# Design review: an antibody Fv against a Eubacteriales cysteine methyltransferase

The starting design is an antibody Fv that sits across two loops and an adjoining strand surface of a cysteine methyltransferase from Eubacteriales. All structures and effects on binding described here come from computation, not experiment.

Target, possibly one domain of the protein: MNKEEIIEYCLTLKNTYKDCPFSDDFESVTMKHCENKKWFALLMNVNERLYLNIKTDPNYSDILRNTYDYIIPAYHMNKEHWNTIIVDEKVDKTLVKELIEQSYQLTR

Starting design: VH: QVQLVQSGAEVKKPGASVKVSCKASGYTFTGNYMHWVRQAPGQGLEWMGRISPDTGATKYAPRLQDRVTMTRDTSTSTVYMELSSLRSEDTAVYYCARSDSRGLGYWGQGTTVTVSS VL: DVVMTQSPLSLPVTLGQPASISCKSSQSVVYDEGYIGLNWFQQRPGQSPRRLIYWASDRDSGVPDRFSGSGSGTDFTLKISRVEAEDVGVYYCMQTYETPLTFGQGTRLEIK

Predicted complex (target, then binder):
């Protein structure tokens, strides 16, 4: 799965838009709700890897991190249960889309 | 590996202009802003501005905006900084630096510009 | 413009002892996404600046773990747990939150 596929999927969700989150970086992309301007997905390159940050249910978050080696805690998020998916060609596309949709619902 | 290689030292008279180049390699040149930062002898660091190599769009420090011009050449992966109407206070080492979400991680070796009467 | 204020400006340290450098911003440099637009740089004599810390607390590649960053909002700290001779130089904080990018005045670290 690649960056463009993820952005395209996020923007199929109702009343969403993309934005540049950082002042001096146009590479990173945040996907937001139009109504409340809250973000539900953040794409960035970190150490030559594509990171996708999404919000998950706390109980599911523990299961995900214990099941998949490419799902790690998002270290720079505040008190909310945000996780990082390290995205490459090997990730389960169905799982990634499910997690994006969960994040979308959790941030409404 | 990311490299930023700058042009050589310059000696200029007051009132002249200087154009410093910064050649990038080891990454997609159009993917990141390029910044210029200068440092006068014995002084701190001063941000001069940035350019998008993708669009050519620029943003300059307000103190310098009347005298600084930044351009790029995508065919050579090179960014240029030109400073006009030079004064002795413009004597400095000039650095190019690449940014991403983490800030200014990669710096050129610096170009010494000496302005003397 | 965001003003970055460092203290101390001169920091003589006994070899092997800890060092601490403060940086304060005139406004918050925290993005809505929770990332902190703050770098720490080391500049050794005659060299280009080298990034040590990004996002206030994350060490850059190849930076020894005796360097640590902390803080949020407007108050930031760089610590060196045990100063080595190679740590001599000037240390700068910089905010990346908004343009113009602004640096602290620098802290000159010397072995006494």
């Amino acid at each position: 799965m690649n960056k463009e596929e993820i952005i395209e999927y996020c923007l199929t969700l109702k009343n969403t838009y993309k934005d540049c989150p950082f002042s001096d970086d146009f590479e990173s992309v945040t996907m937001k709700h139009c109504e409340n301007k809250k973000w539900f997905a953040l794409l960035m390159n970190v150490n030559e890897r594509l990171y996708l940050n999404i919000k998950t249910d706390p109980n599911y978050s523990d299961i995900l991190r214990n099941t998949y080696d490419y799902i790690i805690p998002a270290y720079h998020m505040n008190k909310e249960h945000w996780n990082t998916i390290i995205v490459d060609e090997k990730v389960d596309k169905t799982l990634v889309k499910e997690l994006i949709e969960q994040s979308y619902q959790l941030t409404r | 590996q990311v490299q930023l290689v700058q042009s050589g030292a310059e000696v200029k008279k007051p009132g002249a202009s200087v154009k410093v180049s910064c050649k990038a390699s080891g990454y997609t040149f159009t993917g990141n802003y390029m910044h210029w930062v200068r440092q006068a002898p014995g002084q701190g660091l001063e941000w001069m501005g940035r350019i998008s190599p993708d669009t050519g769009a620029t943003k300059y420090a307000p103190r310098l905006q009347d005298r600084v011009t930044m351009t790029r050449d995508t065919s050579t992966s090179t960014v240029y900084m030109e400073l006009s109407s030079l004064r002795s206070e413009d004597t400095a080492v000039y650095y190019c630096a690449r940014s991403d979400s983490r800030g200014l991680g990669y710096w050129g070796q610096g170009t010494t510009v000496t302005v003397s009467s | 413009d965001v003003v970055m204020t460092q203290s101390p400006l001169s920091l003589p340290v006994t070899l092997g002892q800890p060092a601490s450098i403060s940086c304060k911003s005139s406004q918050s440099v925290v993005y809505d996404e929770g990332y902190i637009g703050l770098n720490w740089f080391q500049q050794r004599p005659g060299q280009s600046p080298r990034r040590l810390i990004y996002w206030a607390s994350d060490r850059d590649s190849g930076v020894p773990d005796r360097f640590s960053g902390s803080g949020s909002g407007t108050d930031f700290t760089l610590k060196i747990s045990r100063v080595e001779a190679e740590d001599v130089g000037v240390y700068y904080c910089m905010q990346t939150y908004e343009t113009p990018l602004t640096f602290g005045q620098g802290t000159r670290l010397e072995i006494k």

HC and LC mark the binder's heavy and light chains, and residues without a prefix belong to the target. Numbering runs sequentially along each chain and follows no antibody scheme.

The target's acidic loop, P21 to S28, lies between the chains. HC Y33 rests against D24 and F26, HC R50 forms a salt bridge with D24, and HC R50, HC S99 and LC Y31 hydrogen-bond to the loop's backbone. Nearby, LC Y35 in CDR-L1 covers a largely hydrophobic patch formed by F22, L42, M44, H76 and M77.

## Variant 1: HC S101Y and LC Y35H

HC S101Y with LC Y35H gives far lower predicted affinity than the starting design. Originally, HC S101 in CDR-H3 touches F22 and D25, while LC Y35 covers the patch and hydrogen-bonds to N53. Histidine offers less hydrophobic surface, which may matter, but the variant has no reliable pose to confirm a cause.

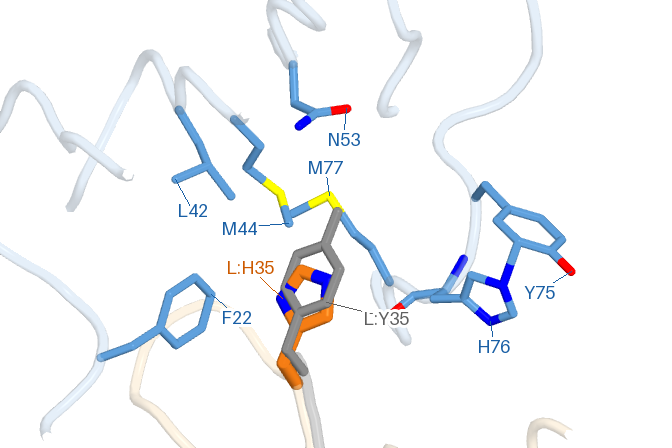
LC Y35H, with the old side chain gray, the new one orange, and target residues including F22, M44 and H76 blue. Each close-up shows one of several predicted models, with close polar atoms joined by dashes; the text counts only contacts that most of the models share.

## Variant 2: HC G31K and LC L101F

Predicted affinity is higher with HC G31K and LC L101F, and this variant becomes the current lead. In CDR-H1, glycine only grazes F26 and E27, whereas lysine lies along E27 and forms a salt bridge. In CDR-L3, phenylalanine extends the leucine's D24 contact to S23. D24 also exchanges its HC R50 salt bridge for hydrogen bonds to LC T96 and the HC G103 backbone. Charge pairing and fuller packing could both contribute.

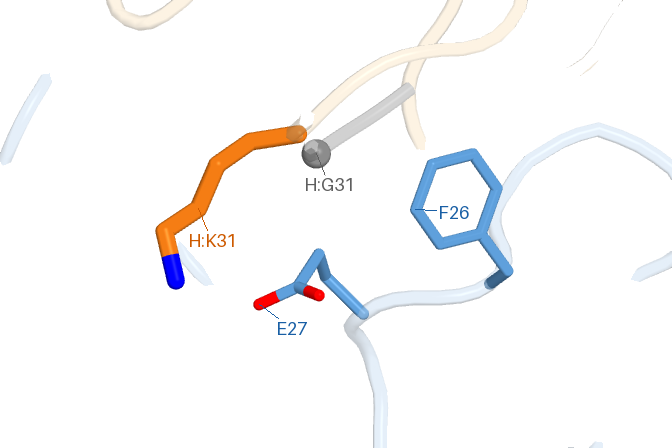
HC G31K beside target F26 and E27.

## Variant 3: HC S99I and LC Y35F

Combining HC S99I and LC Y35F leaves predicted affinity far lower than the current lead's. Isoleucine removes the HC S99 hydroxyl, a partner for the D24 backbone, and adds branched bulk. Phenylalanine keeps the ring that covers the patch. The serine change looks more disruptive, although the modelled complex is too uncertain to tell.

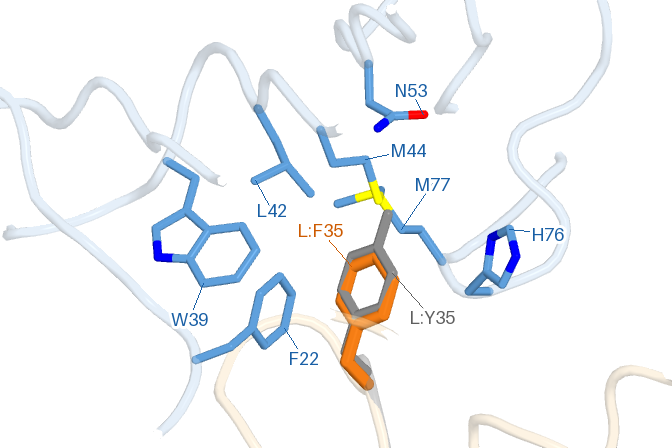
LC Y35F with target F22, W39, L42 and M77.

## Variant 4: LC Y31H and LC Y35L

LC Y31H plus LC Y35L sharply lowers predicted affinity. In the current lead, LC Y31 touches F22 and hydrogen-bonds to the S23 backbone, and LC Y35 spans the patch, including W39. Replacing both tyrosines may loosen the hold around F22, but no dependable pose emerges.

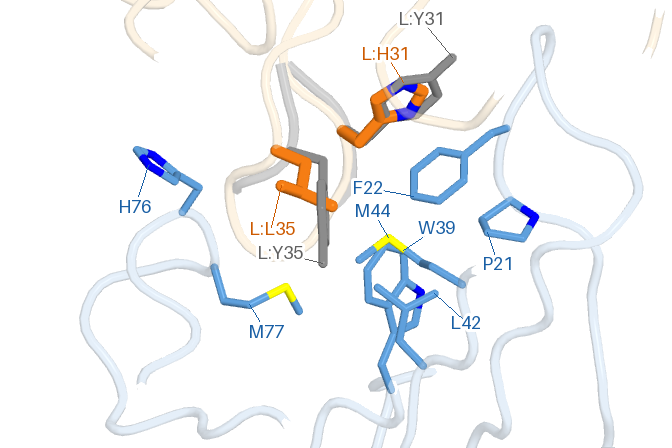
LC Y35L and LC Y31H with target P21, F22, W39 and M44.

## Variant 5: HC S99N and LC W55L

With HC S99N and LC W55L, predicted affinity is much lower. The serine fits against D24, and the CDR-L2 tryptophan lies on M44 and H76. Asparagine may be too large for the first site, or leucine too small for the second. The new contacts cannot be placed with confidence.

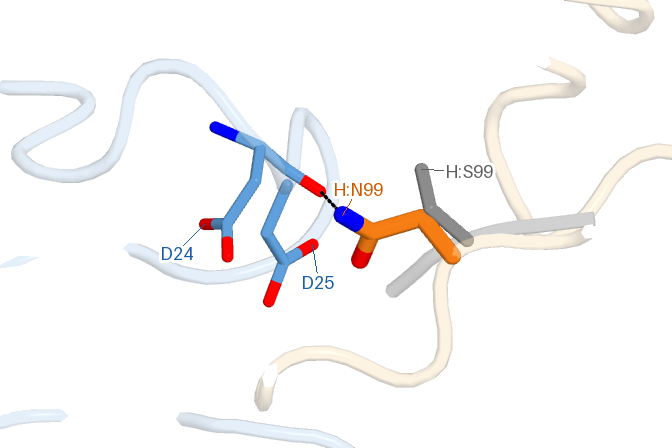
HC S99N near target D24 and D25.

## Variant 6: HC K31G, HC Y33S, HC S101D and LC Y35F

The set HC K31G, HC Y33S, HC S101D and LC Y35F has lower predicted affinity. The lysine's salt bridge to E27 disappears. HC S33 hydrogen-bonds to E27 and the F26 backbone but gives up the tyrosine's packing on D24 and F26, and HC D101 leaves F22 and D25 for M44. LC F35 retains most of the patch. The new polar contacts apparently fail to replace what is lost along the acidic loop.

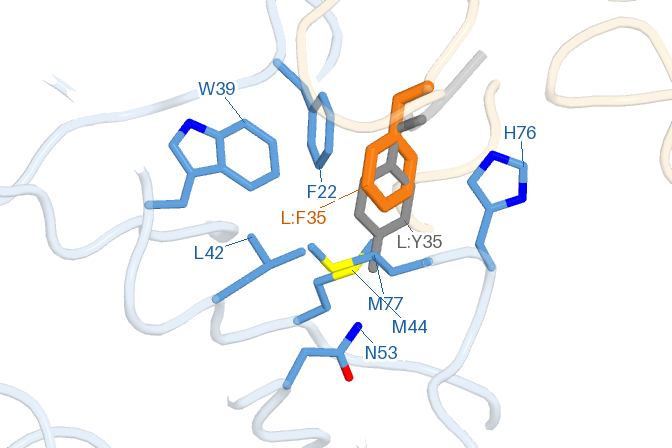
LC Y35F among target F22, W39, H76 and M77.

## Variant 7: HC S52M and LC Y35W

HC S52M and LC Y35W leave predicted affinity about the same, so neither is kept. Methionine in CDR-H2 settles against F26, which serine scarcely reaches, and tryptophan meets the same patch residues as tyrosine. The patch seems to accept a larger ring, though opposing effects could be cancelling.

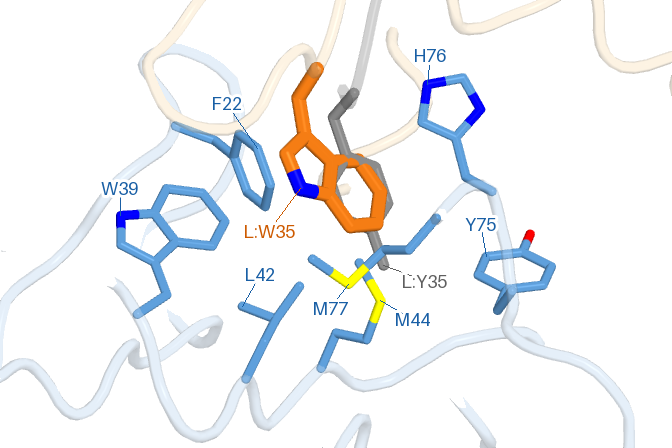
LC Y35W with target F22, W39, L42 and M44.

## Variant 8: HC N32D and HC Y33N

Predicted affinity falls steeply with HC N32D and HC Y33N. HC N32 only brushes F26, but HC Y33 lies across D24, D25 and F26. Losing that ring while adding negative charge near an acidic loop is a plausible cause, though there is no trustworthy pose to check.

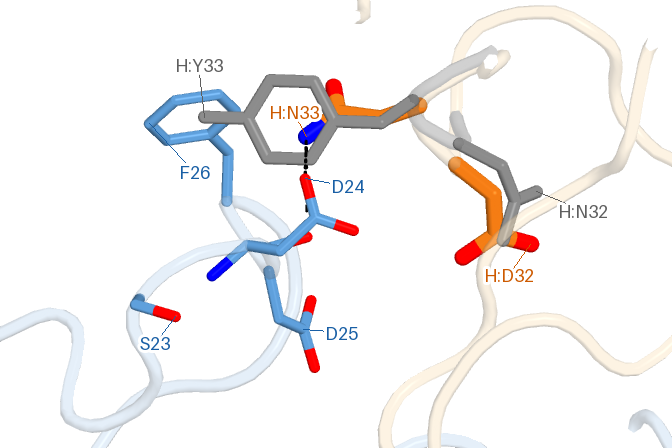
HC Y33N and HC N32D beside target S23, D24, D25 and F26.

## Variant 9: HC R102E and LC Y35F

HC R102E together with LC Y35F raises predicted affinity, and both enter the current lead. Arginine in CDR-H3 contacts V46 and hydrogen-bonds to N47, whereas glutamate hydrogen-bonds to Y75. Phenylalanine preserves all the tyrosine's packing, so the hydroxyl appears dispensable. Neither mutation is isolated, but the result points to HC S99I as the likelier problem in variant 3.

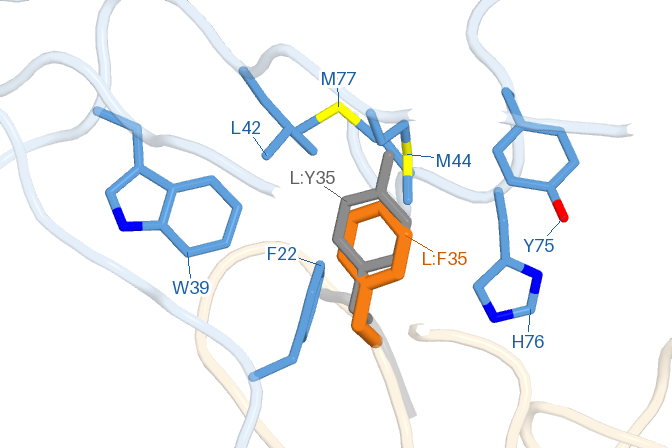
LC Y35F with target F22, M44, Y75 and H76.

## Variant 10: HC K31S, HC D100S, HC E102K and LC Y97F

A variant carrying HC K31S, HC D100S, HC E102K and LC Y97F has far lower predicted affinity. HC S31 loses the E27 salt bridge, and HC K102 loses the Y75 hydrogen bond without finding a firm partner. These losses are the likeliest explanation, since HC 100 stays marginal and LC 97 keeps its backbone hydrogen bond to S23.

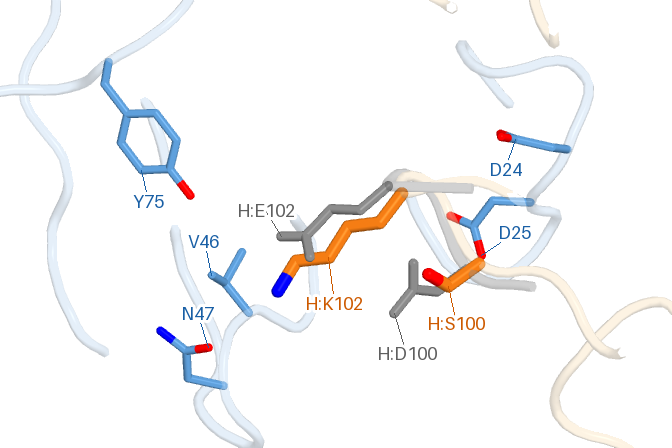
HC E102K and HC D100S near target D24, D25, V46, N47 and Y75.

## Variant 11: LC E33F and LC Y54W

Predicted affinity is lower after LC E33F and LC Y54W. Phenylalanine keeps the glutamate's contacts with W39 and M77 and adds W82, while framework position LC 54 remains peripheral. Elsewhere, LC F35 loses W39, and the Y75 hydrogen bond passes from HC E102 to LC D58. The added bulk may unsettle neighbouring contacts.

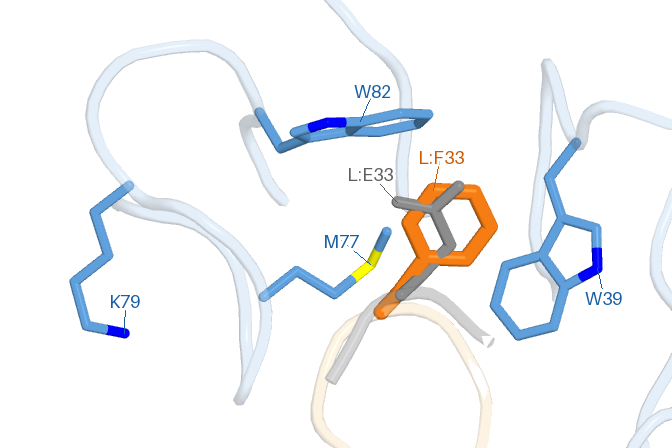
LC E33F with target W39, M77, K79 and W82.

## Variant 12: HC S99R and HC S101K

The pair HC S99R and HC S101K makes predicted affinity much lower. Arginine keeps the hydrogen bond to the D24 backbone and gains a salt bridge with D25, but lysine abandons the serine's packing on F22 and D25. HC K31 also loses its packing on E27, and HC E102 its bond to Y75. Complementary charge seems not to compensate for fitting long side chains here.

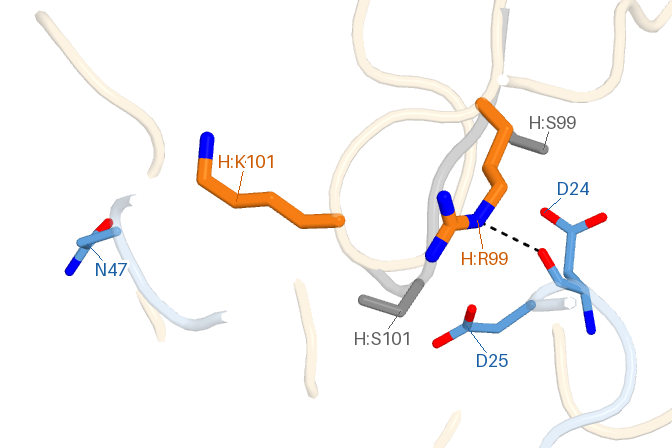
HC S101K and HC S99R near target D24, D25 and N47, with the old binder laid onto the new pose.

## Variant 13: HC R50F and HC E102W

HC R50F with HC E102W lowers predicted affinity. Tryptophan still hydrogen-bonds to Y75 and adds packing against it and V46. Phenylalanine, however, cannot reproduce the arginine's hydrogen bond to the S23 backbone, and LC T96 loses its bond to D24. The polar losses probably outweigh the extra packing.

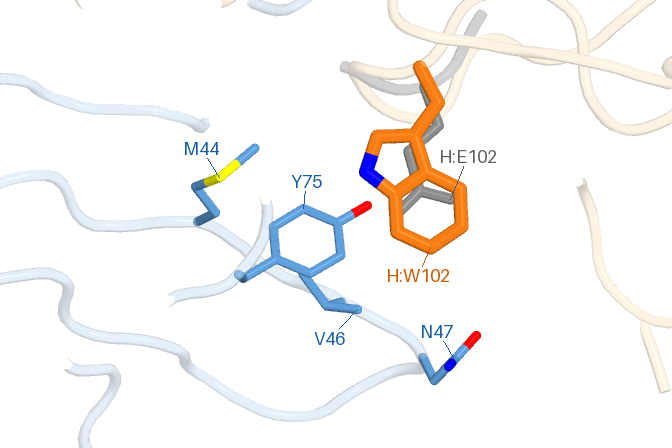
HC E102W beside target M44, V46, N47 and Y75.

## Variant 14: HC N32H, HC S52N, LC D32S and LC G34D

Together, HC N32H, HC S52N, LC D32S and LC G34D give higher predicted affinity, and all pass into the current lead. Where glycine hardly meets H76, LC D34 hydrogen-bonds to it through its own backbone and leans on M77. HC N52 turns a glancing F26 contact into packing. LC S32 keeps the W39 contact, and HC H32 stays at the fringe. A closer fit on both target loops is a reasonable explanation, though no single mutation can be credited.

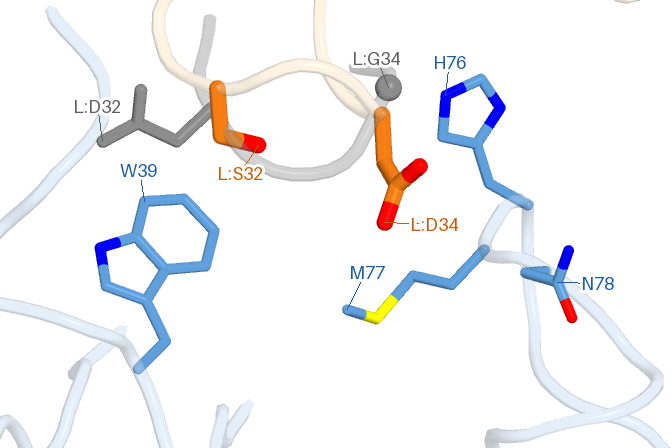
LC G34D and LC D32S with target W39, H76, M77 and N78.

## Variant 15: HC S101F and LC D34Q

With HC S101F and LC D34Q, predicted affinity drops below the current lead's. Phenylalanine keeps F22 and D25 and reaches M44, N45, V46 and Y75. Glutamine retains the aspartate's contacts and adds packing and a hydrogen bond at N78. Both residues touch more of the target, so the contacts do not explain the decline.

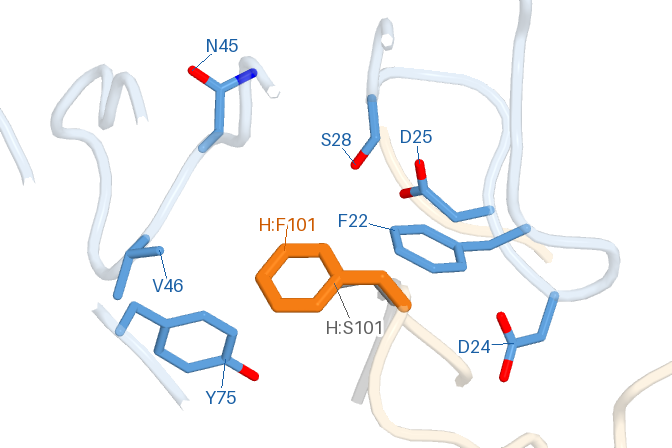
HC S101F among target F22, D25, N45, V46 and Y75.

## Variant 16: HC K31D, HC E102K, LC S32D and LC D34N

Introducing HC K31D, HC E102K, LC S32D and LC D34N results in lower predicted affinity. HC D31 puts a negative charge close to E27, where the lysine packs, and LC N34 loses M77. LC D32 still meets W39, and HC K102 holds on to Y75, unlike in variant 10. Repulsion from E27 is the clearest suspect.

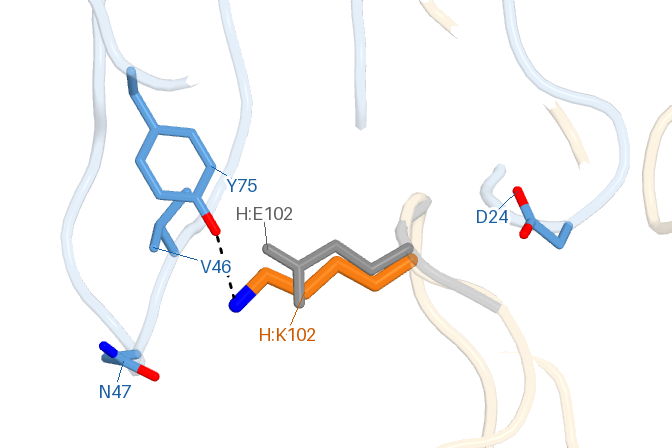
HC E102K near target D24, V46, N47 and Y75.

## Variant 17: LC F35S and LC F101N

LC F35S and LC F101N reduce predicted affinity. Serine touches F22 and hydrogen-bonds to H76 but leaves W39, L42, M44 and M77. Asparagine trades packing on S23 and D24 for a hydrogen bond to D24. Although the HC R50 salt bridge returns, other hydrogen bonds to D24, Y75 and H76 vanish. Small polar residues appear to be poor substitutes for these rings.

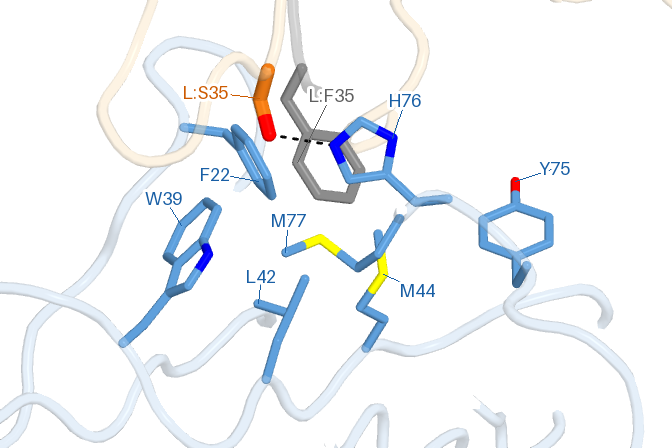
LC F35S with target F22, W39, L42, M44 and H76.

## Variant 18: HC M34L and HC S101L

Predicted affinity is essentially unchanged by HC M34L and HC S101L, and the current lead stands. HC 34 has no stable target contact with either side chain. Leucine at HC 101 keeps F22 and D25 and adds M44 and Y75, suggesting that there is room for it but little to gain.

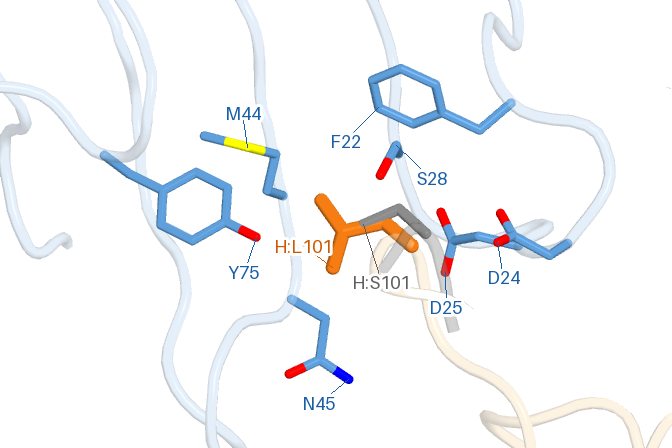
HC S101L beside target F22, D25, M44 and Y75.

## The resulting design

The best design is variant 14, whose predicted affinity is far higher than the starting design's and whose interface is modelled with confidence. It carries HC G31K, HC N32H, HC S52N, HC R102E, LC D32S, LC G34D, LC Y35F and LC L101F.

Final design: VH: QVQLVQSGAEVKKPGASVKVSCKASGYTFTKHYMHWVRQAPGQGLEWMGRINPDTGATKYAPRLQDRVTMTRDTSTSTVYMELSSLRSEDTAVYYCARSDSEGLGYWGQGTTVTVSS VL: DVVMTQSPLSLPVTLGQPASISCKSSQSVVYSEDFIGLNWFQQRPGQSPRRLIYWASDRDSGVPDRFSGSGSGTDFTLKISRVEAEDVGVYYCMQTYETPFTFGQGTRLEIK

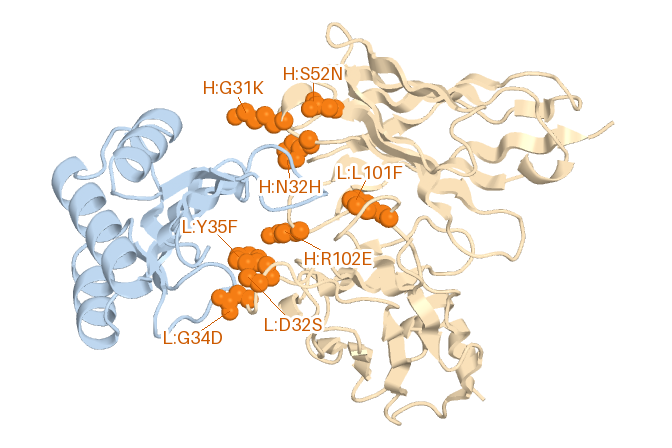
The whole final complex, with the target pale blue, the binder pale orange and side chains that differ from the start as orange spheres.

## What this target wants from a binder

Every variant changes several residues, so preferences at single positions are inferences. On the hydrophobic patch, the predictions favor an aromatic ring at LC 35: phenylalanine serves, and tyrosine and tryptophan also fit. Beside it, they favor LC D34 against H76 and M77, LC W55 against F22, Y75 and H76, and glutamate at HC 102 as a hydrogen-bond partner for Y75.

Along the acidic loop, they favor aromatic packing from HC Y33, LC Y31 and LC F101, with HC N52 against F26. Hydrogen bonds to S23 and D24 complete the hold, notably from HC R50, HC S99, HC G103 and LC T96. Lysine suits HC 31 beside E27, although the final model shows packing there without the earlier salt bridge. Serine is the preferred residue at HC 99, where every replacement accompanies a large predicted loss, and no variant that enlarges HC S101 improves on the lead.

The predictions disfavor acidic residues at HC 31 and possibly HC 32, long basic side chains at HC 99 and HC 101 together, and small polar replacements for the interface rings. They favor preserving the existing hydrogen bonds and ring packing over adding bulk simply to touch more of the target.